# Changing an antibody against a PaaI family thioesterase

The target is a PaaI family thioesterase from Pseudomonadota: MDRPVPPEGWKAMEFPGLIGRLGPLLSQRNGDGWRYGLVVEPMHTNVLGIVHGGTLMTLLDQTATLEAVWRTRERSIVTISMTTRFLGAGRLGDLLVGEGRLTKVTRSLIFLEAAISAGGEPVADASVIMKRTGTGGKE

The starting antibody Fv, with heavy (H:) and light (L:) chains each numbered sequentially: VH: EVQLLESGGGLVQPGGSLRLSCAASGFTISSKIMGWVRQAPGKGLEWVSSIITAAGYTYYADSVKGRFTISRDNSKNTLYLQMNSLRAEDTAVYYCAKIAVPGSRNDGGYWGQGTLVTVSS VL: DIQMTQSPSSLSASVGDRVTITCRASQYIGLLLNWYQQKPGKAPKLLIYSASKLQSGVPSRFSGSGSGTDFTLTISSLQPEDFATYYCQQLGTLRFTFGQGTKVEIK

The two are predicted to dock like this:
């Protein structure tokens, strides 16, 4: 099986580890920022055949991380809190679209909102707090 | 009312090409899983190809990979199968299908009536 | 590819009989299995999706059960219009392979 060609207007991102195994994660320019995509395949589904909550949380976390990096240029960050709401079912064959929004940056913390939709309908969202690691050495 | 209507079948010589079309009505093919399934005379159903229409991700049976291309035009609500380098074993009725998947937004699974492709000298 | 093995290949039954048809997947597919009915000269018709969910308009005498690798289609009381060939299809990969079919004939 050859790797799929990204949808028009989307580019495949290459990541190692978990994101690479679930991916490819897709990206698309959206105004002065980005939105991210994941095509739902059987490996992303739970025992009921709908998108696994863990898949959604992974996409929310990655969306928030990439938005944080884009807006702050800080790459040394870790998630310390994520509060998630599951609003609707994602389905096999959906294009899940993730968008993040930076809400506050402090010396050591980055606050974000992240949301996932499919076909314009809400699927999940999260409030995310990230911590800058090594702040004494890098700012 | 949901309908899928295949066209483009016919008689073709080995090595030839055909393009099948499947016009959908009663639903939009965007954000669906669509596919082509064939049935040789007196035989069972054989999956040929599928497409995730939201992303254009395509999948092919080994017997047709490299020769057949599935595509769609969301603006025309139409699915296509380009068949090249046809062989006698490709002789079959070709069905267009919308695949039913789990979830609260399930809008059902549907098949067209099929179009006959005969590959013969 | 995931191979789907249907059993039996054919059966003979009378109107009113309870009929069961099984499918086994070569790999775990969860609930990602559809059942179809096909009458001679006609297109297939979806009966069951997600292993057990009835497609709209399908009579309640049809039911599906199973998960993982082993699945069953049941017709609780066979009717004259149910003499047909039945197929399972896996959605555990996006290479949606079918079982070989089960022909249900009049005894």

All structures and the effects of all changes are inferred from computed predictions, not measured.

## Round 1: H:V101L

Q: What does a longer side chain do here in CDR-H3?

A: H:V101L scores below the starting design and is dropped. Valine and leucine both rest against target Leu92, so the contacts do not explain the difference.

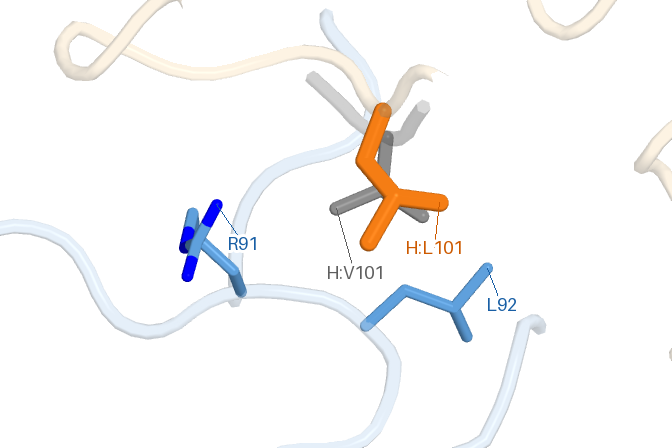
H:V101L with target Arg91 and Leu92, showing the old side chain in gray, the new one in orange and target residues in blue. Only one of the repeated predictions is pictured each time, with dashes for its possible hydrogen bonds; a bond that most other predictions lack is treated as absent in the text.

## Round 2: H:Y57D and L:G92Y

Q: What follows from aspartate in CDR-H2 and tyrosine in CDR-L3?

A: Predicted affinity decreases sharply, and both are discarded. Beforehand, H:Tyr57 lies against target Pro4 and Val39, and L:Gly92 grazes target Pro42. The variant cannot be placed reliably. Charge on a nonpolar patch or added bulk could be responsible.

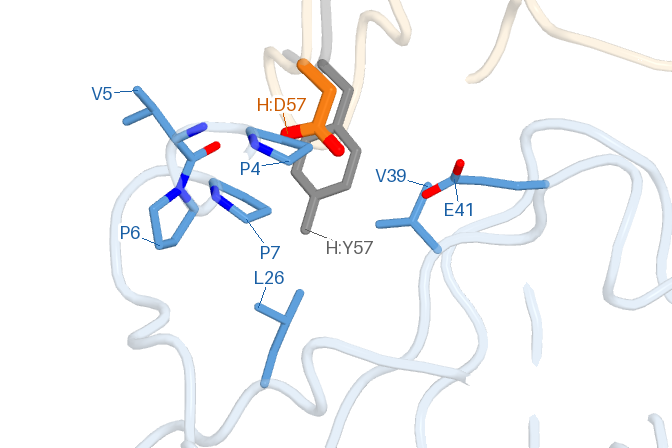
H:Y57D, overlaid on the earlier pose, with target Pro4 and Val39.

## Round 3: H:Y57P

Q: How does proline compare with this tyrosine?

A: Computed binding goes down, so H:Tyr57 stays. Proline keeps the contact with target Val39 but trades target Pro4 for Pro7, while H:Lys65 reaches target Asp2. Losing the large side chain or constraining the backbone may outweigh these gains.

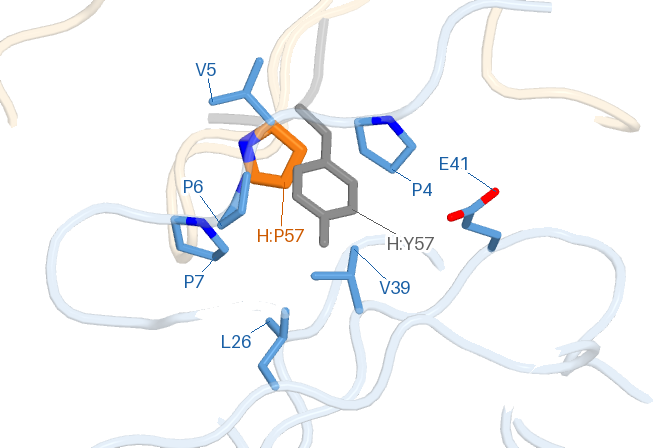
H:Y57P with target Pro4, Pro7 and Val39.

## Round 4: H:G103Y

Q: What happens when a CDR-H3 glycine becomes aromatic?

A: H:G103Y scores level with the working design and is not kept. Glycine only brushes target Ile50 and Arg91, whereas tyrosine settles against Ile50, to no evident benefit.

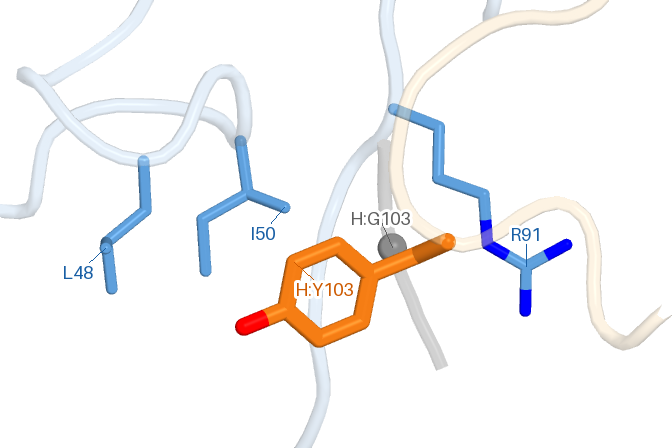
H:G103Y with target Leu48, Ile50 and Arg91.

## Round 5: H:A54T and H:Y57F

Q: How do threonine and phenylalanine fare together in CDR-H2?

A: The pair scores far below the working design and is dropped. Originally, H:Ala54 skims target Pro7, Gly93 and Leu95, and H:Tyr57 covers target Pro4 and Val39. No dependable arrangement emerges for the variant, so neither the branched threonine nor the missing tyrosine hydroxyl can be singled out.

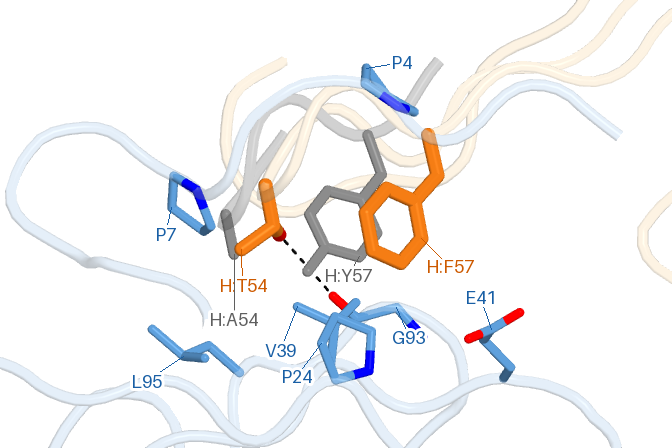
H:A54T and H:Y57F with target Pro4, Pro7, Val39, Gly93 and Leu95.

## Round 6: L:L31I

Q: What does moving a side-chain branch do in CDR-L1?

A: Predicted affinity increases, and L:L31I joins the working design. Leucine contacts target Val47 and Leu48, while isoleucine retains only Leu48. Elsewhere, H:Asp107 gains a salt bridge to target Arg91, so the benefit may come from a shift in how the antibody sits.

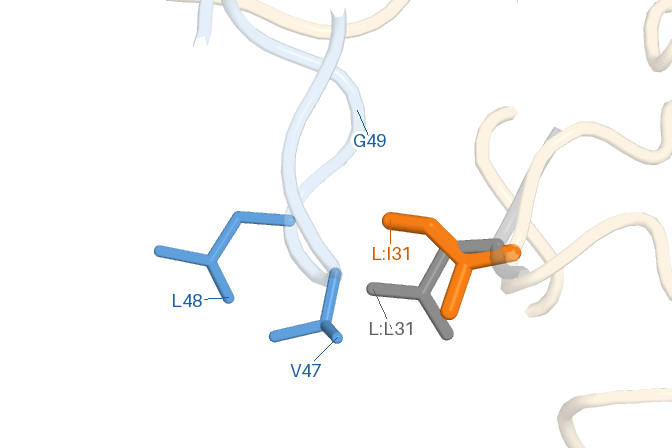
L:L31I with target Val47, Leu48 and Gly49.

## Round 7: H:S104D

Q: What does an extra negative charge do in CDR-H3?

A: Computed binding holds steady, and serine stays. H:Ser104 has no consistent target contact. Aspartate forms a salt bridge with target Arg91, but H:Asp107 loses its own, suggesting that one bridge simply replaces another.

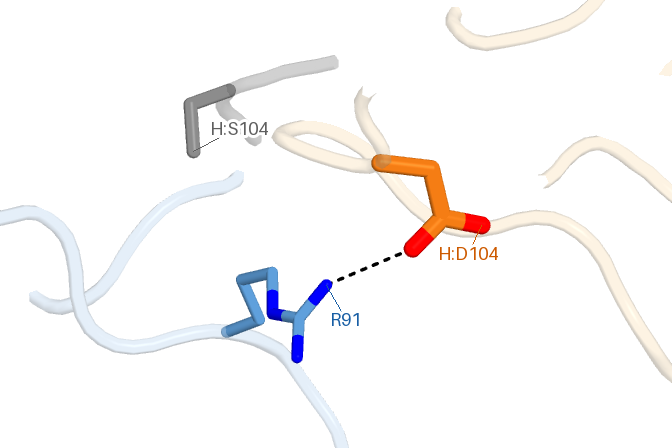
H:S104D with target Arg91, the old binder overlaid on the new pose.

## Round 8: H:I52L

Q: How does leucine compare with its isomer in CDR-H2?

A: H:I52L scores above the working design and is carried forward. Isoleucine touches target Val39 and Gly93, and leucine only Gly93. The contacts do not explain the gain, though leucine's shape may fit more comfortably.

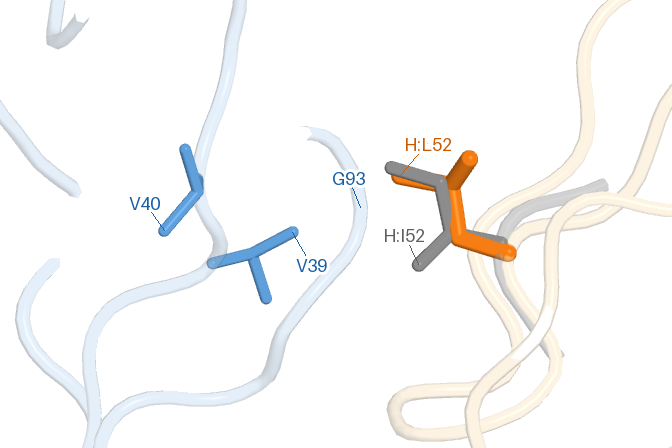
H:I52L with target Val39, Val40 and Gly93.

## Round 9: H:I33W and H:A55F

Q: What comes of placing aromatic rings in CDR-H1 and CDR-H2?

A: Computed binding goes down steeply, and neither is kept. In the working design, H:Ile33 sits against target Leu92 and Gly93, and H:Ala55 against target Val39. The variant's placement is uncertain. Either ring might crowd these close contacts.

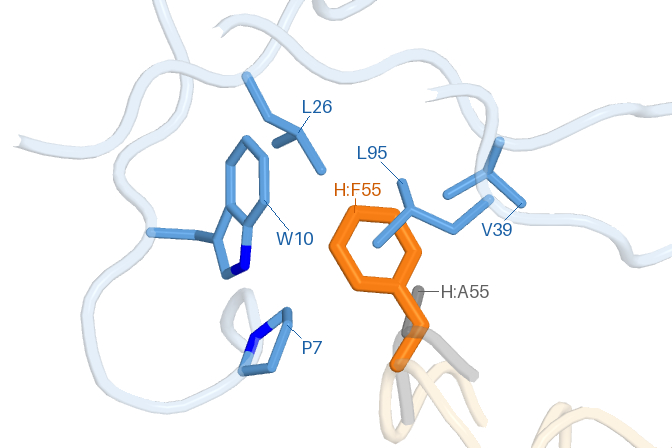
H:A55F, overlaid on the earlier pose, with target Pro7, Trp10, Leu26, Val39 and Leu95.

## Round 10: H:Y57L

Q: What happens when leucine replaces the CDR-H2 tyrosine?

A: Predicted affinity is about unchanged, and H:Tyr57 remains. Leucine holds target Val39 and exchanges target Pro4 for Pro7, which H:Ala55 now touches too. H:Arg105 hydrogen-bonds to the backbone of target Ala89 and leans on target Arg91, while the H:Asp107 salt bridge disappears. An aromatic ring therefore seems optional here.

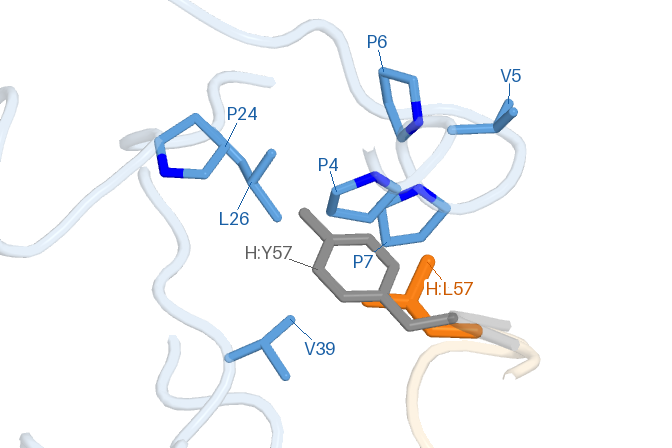
H:Y57L with target Pro4, Pro7 and Val39.

## Round 11: H:G56N

Q: What does asparagine do in place of a CDR-H2 glycine?

A: H:G56N scores far below the working design and is discarded. Glycine makes no lasting target contact, whereas asparagine hydrogen-bonds to the backbone of target Pro6 and touches target Pro7. The H:Asp107 salt bridge is lost, but that also happens without penalty in round 10. The contacts leave the drop unexplained; perhaps the loop needs glycine's backbone freedom.

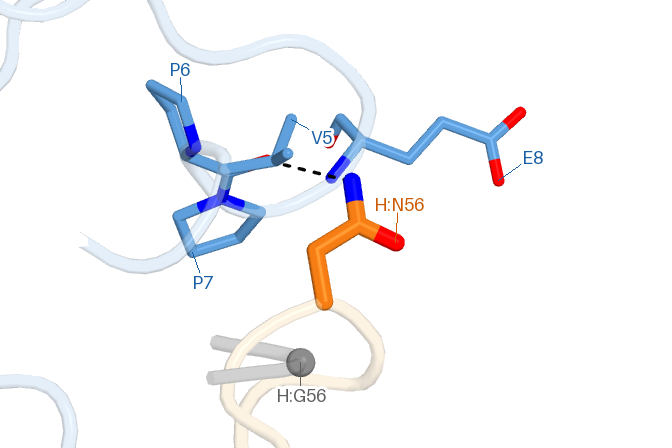
H:G56N with target Pro6 and Pro7.

## Round 12: L:I31L and L:L32M

Q: What follows from restoring leucine beside a new methionine in CDR-L1?

A: Predicted affinity decreases, so the working design stands. Either residue at L:31 contacts target Leu48. L:Leu32 grazes target Pro42, Thr45, Gly49 and Leu92, and methionine only the latter two. H:Tyr57 also gains target Pro7. Undoing round 6 plausibly contributes to the loss, but methionine's share is unknown.

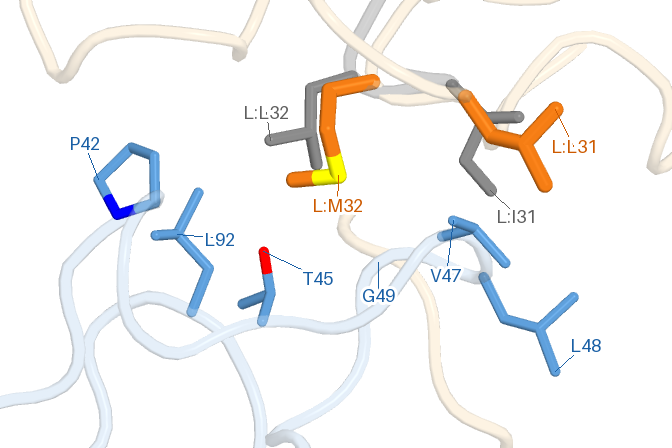
L:I31L and L:L32M with target Pro42, Thr45, Leu48, Gly49 and Leu92.

## Round 13: H:S104D and L:L94Y

Q: How does the CDR-H3 aspartate fare alongside a CDR-L3 tyrosine?

A: Computed binding goes up, and both changes enter the working design. L:Tyr94 preserves leucine's contacts with target Glu41, Pro42 and Leu92, adding hydrogen bonds to the backbone of target Val40 and Gly93. H:Asp104 takes over the salt bridge from H:Asp107 to target Arg91, which serine only brushes. H:Tyr57 gains target Pro7, and L:Leu32 replaces L:Leu91 against target Leu92.

Because H:S104D alone is neutral in round 7, the tyrosine, pairing a broad ring with a hydroxyl, is the likelier contributor. It is not tested alone, however.

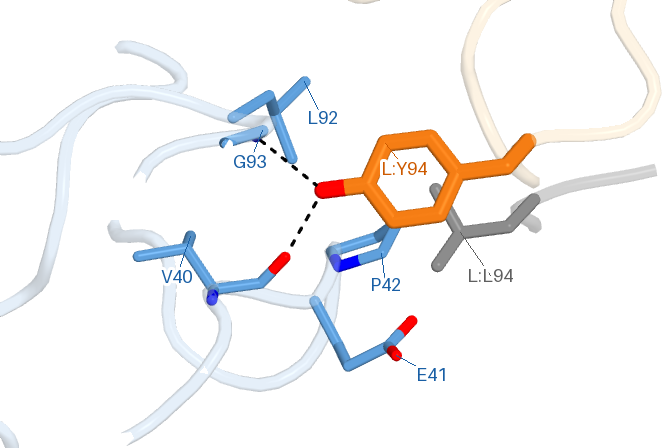
L:L94Y with target Val40, Glu41, Pro42, Leu92 and Gly93.

## Round 14: H:G103Y

Q: What does this tyrosine do with H:Asp104 beside it?

A: It again scores about even with the working design and is left out. Where glycine skims target Ile50 and Arg91, tyrosine presses on Ile50 and makes a backbone hydrogen bond with Arg91. H:Lys65 also forms a salt bridge with target Asp2. However, H:Asp104 loses its bridge, and H:Arg105 brings a like charge against target Arg91. These effects may cancel.

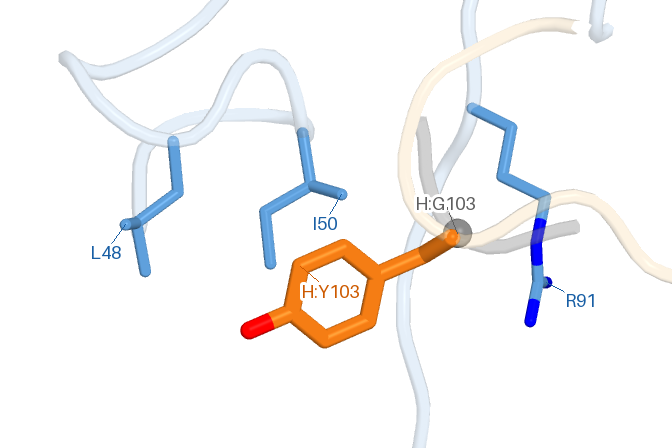
H:G103Y with target Leu48, Ile50 and Arg91.

## Round 15: L:Y94G

Q: What happens when this CDR-L3 tyrosine becomes glycine?

A: Predicted affinity decreases greatly, and L:Tyr94 stays. Glycine loses the hydrogen bonds to target Val40 and Gly93 and the surrounding packing, leaving only a faint touch on target Pro42. H:Tyr57 releases target Pro7, and L:Leu32 releases target Leu92. A new hydrogen bond from H:Tyr59 to target Glu41 does not compensate, suggesting that L:Tyr94 anchors the interface.

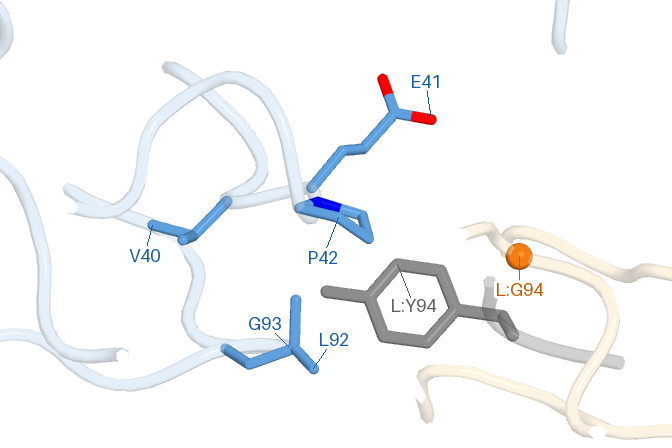
L:Y94G with target Val40, Glu41, Pro42, Leu92 and Gly93.

## The resulting design

The best design combines L:L31I, H:I52L, H:S104D and L:L94Y. It scores far above the start, and its interface is predicted with confidence.

Its sequence is: VH: EVQLLESGGGLVQPGGSLRLSCAASGFTISSKIMGWVRQAPGKGLEWVSSILTAAGYTYYADSVKGRFTISRDNSKNTLYLQMNSLRAEDTAVYYCAKIAVPGDRNDGGYWGQGTLVTVSS VL: DIQMTQSPSSLSASVGDRVTITCRASQYIGILLNWYQQKPGKAPKLLIYSASKLQSGVPSRFSGSGSGTDFTLTISSLQPEDFATYYCQQLGTYRFTFGQGTKVEIK

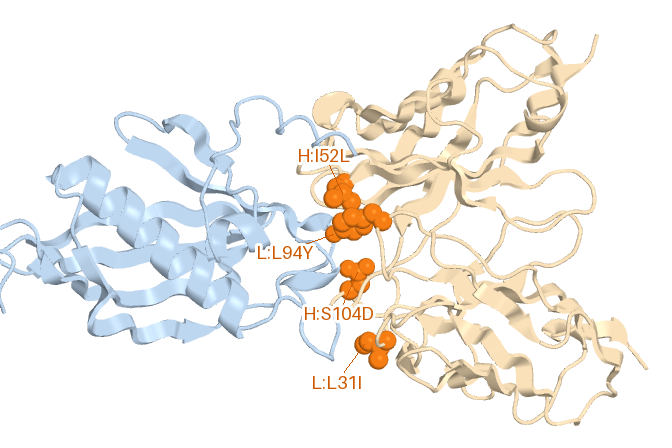
The whole final complex, with the target pale blue, the binder pale orange and side chains that differ from the start as orange spheres.

## What this target wants from a binder

The predictions favor mostly nonpolar packing around target Leu92 and Gly93, supplied by H:Ile33, H:Leu52, H:Val101, L:Leu32 and L:Tyr94. Position L:94 calls for a substantial side chain, with tyrosine also reaching the target backbone. Shape matters among similar residues: leucine is preferred at H:52, valine at H:101, and isoleucine at L:31 beside target Leu48.

Near target Val39 and the N-terminal prolines, the favored arrangement is H:Ala55, H:Gly56 and tyrosine or leucine at H:57. In CDR-H3, H:Pro102 covers target Gly49, and an aspartate pairs with target Arg91, though switching that partner alone brings no predicted gain.

The predictions argue against glycine at L:94, asparagine at H:56 and proline at H:57. They also strongly disfavor H:Y57D with L:G92Y, H:A54T with H:Y57F, and H:I33W with H:A55F, each judged only as a pair. Extra contacts alone, as with tyrosine at H:103, do not ensure stronger computed binding.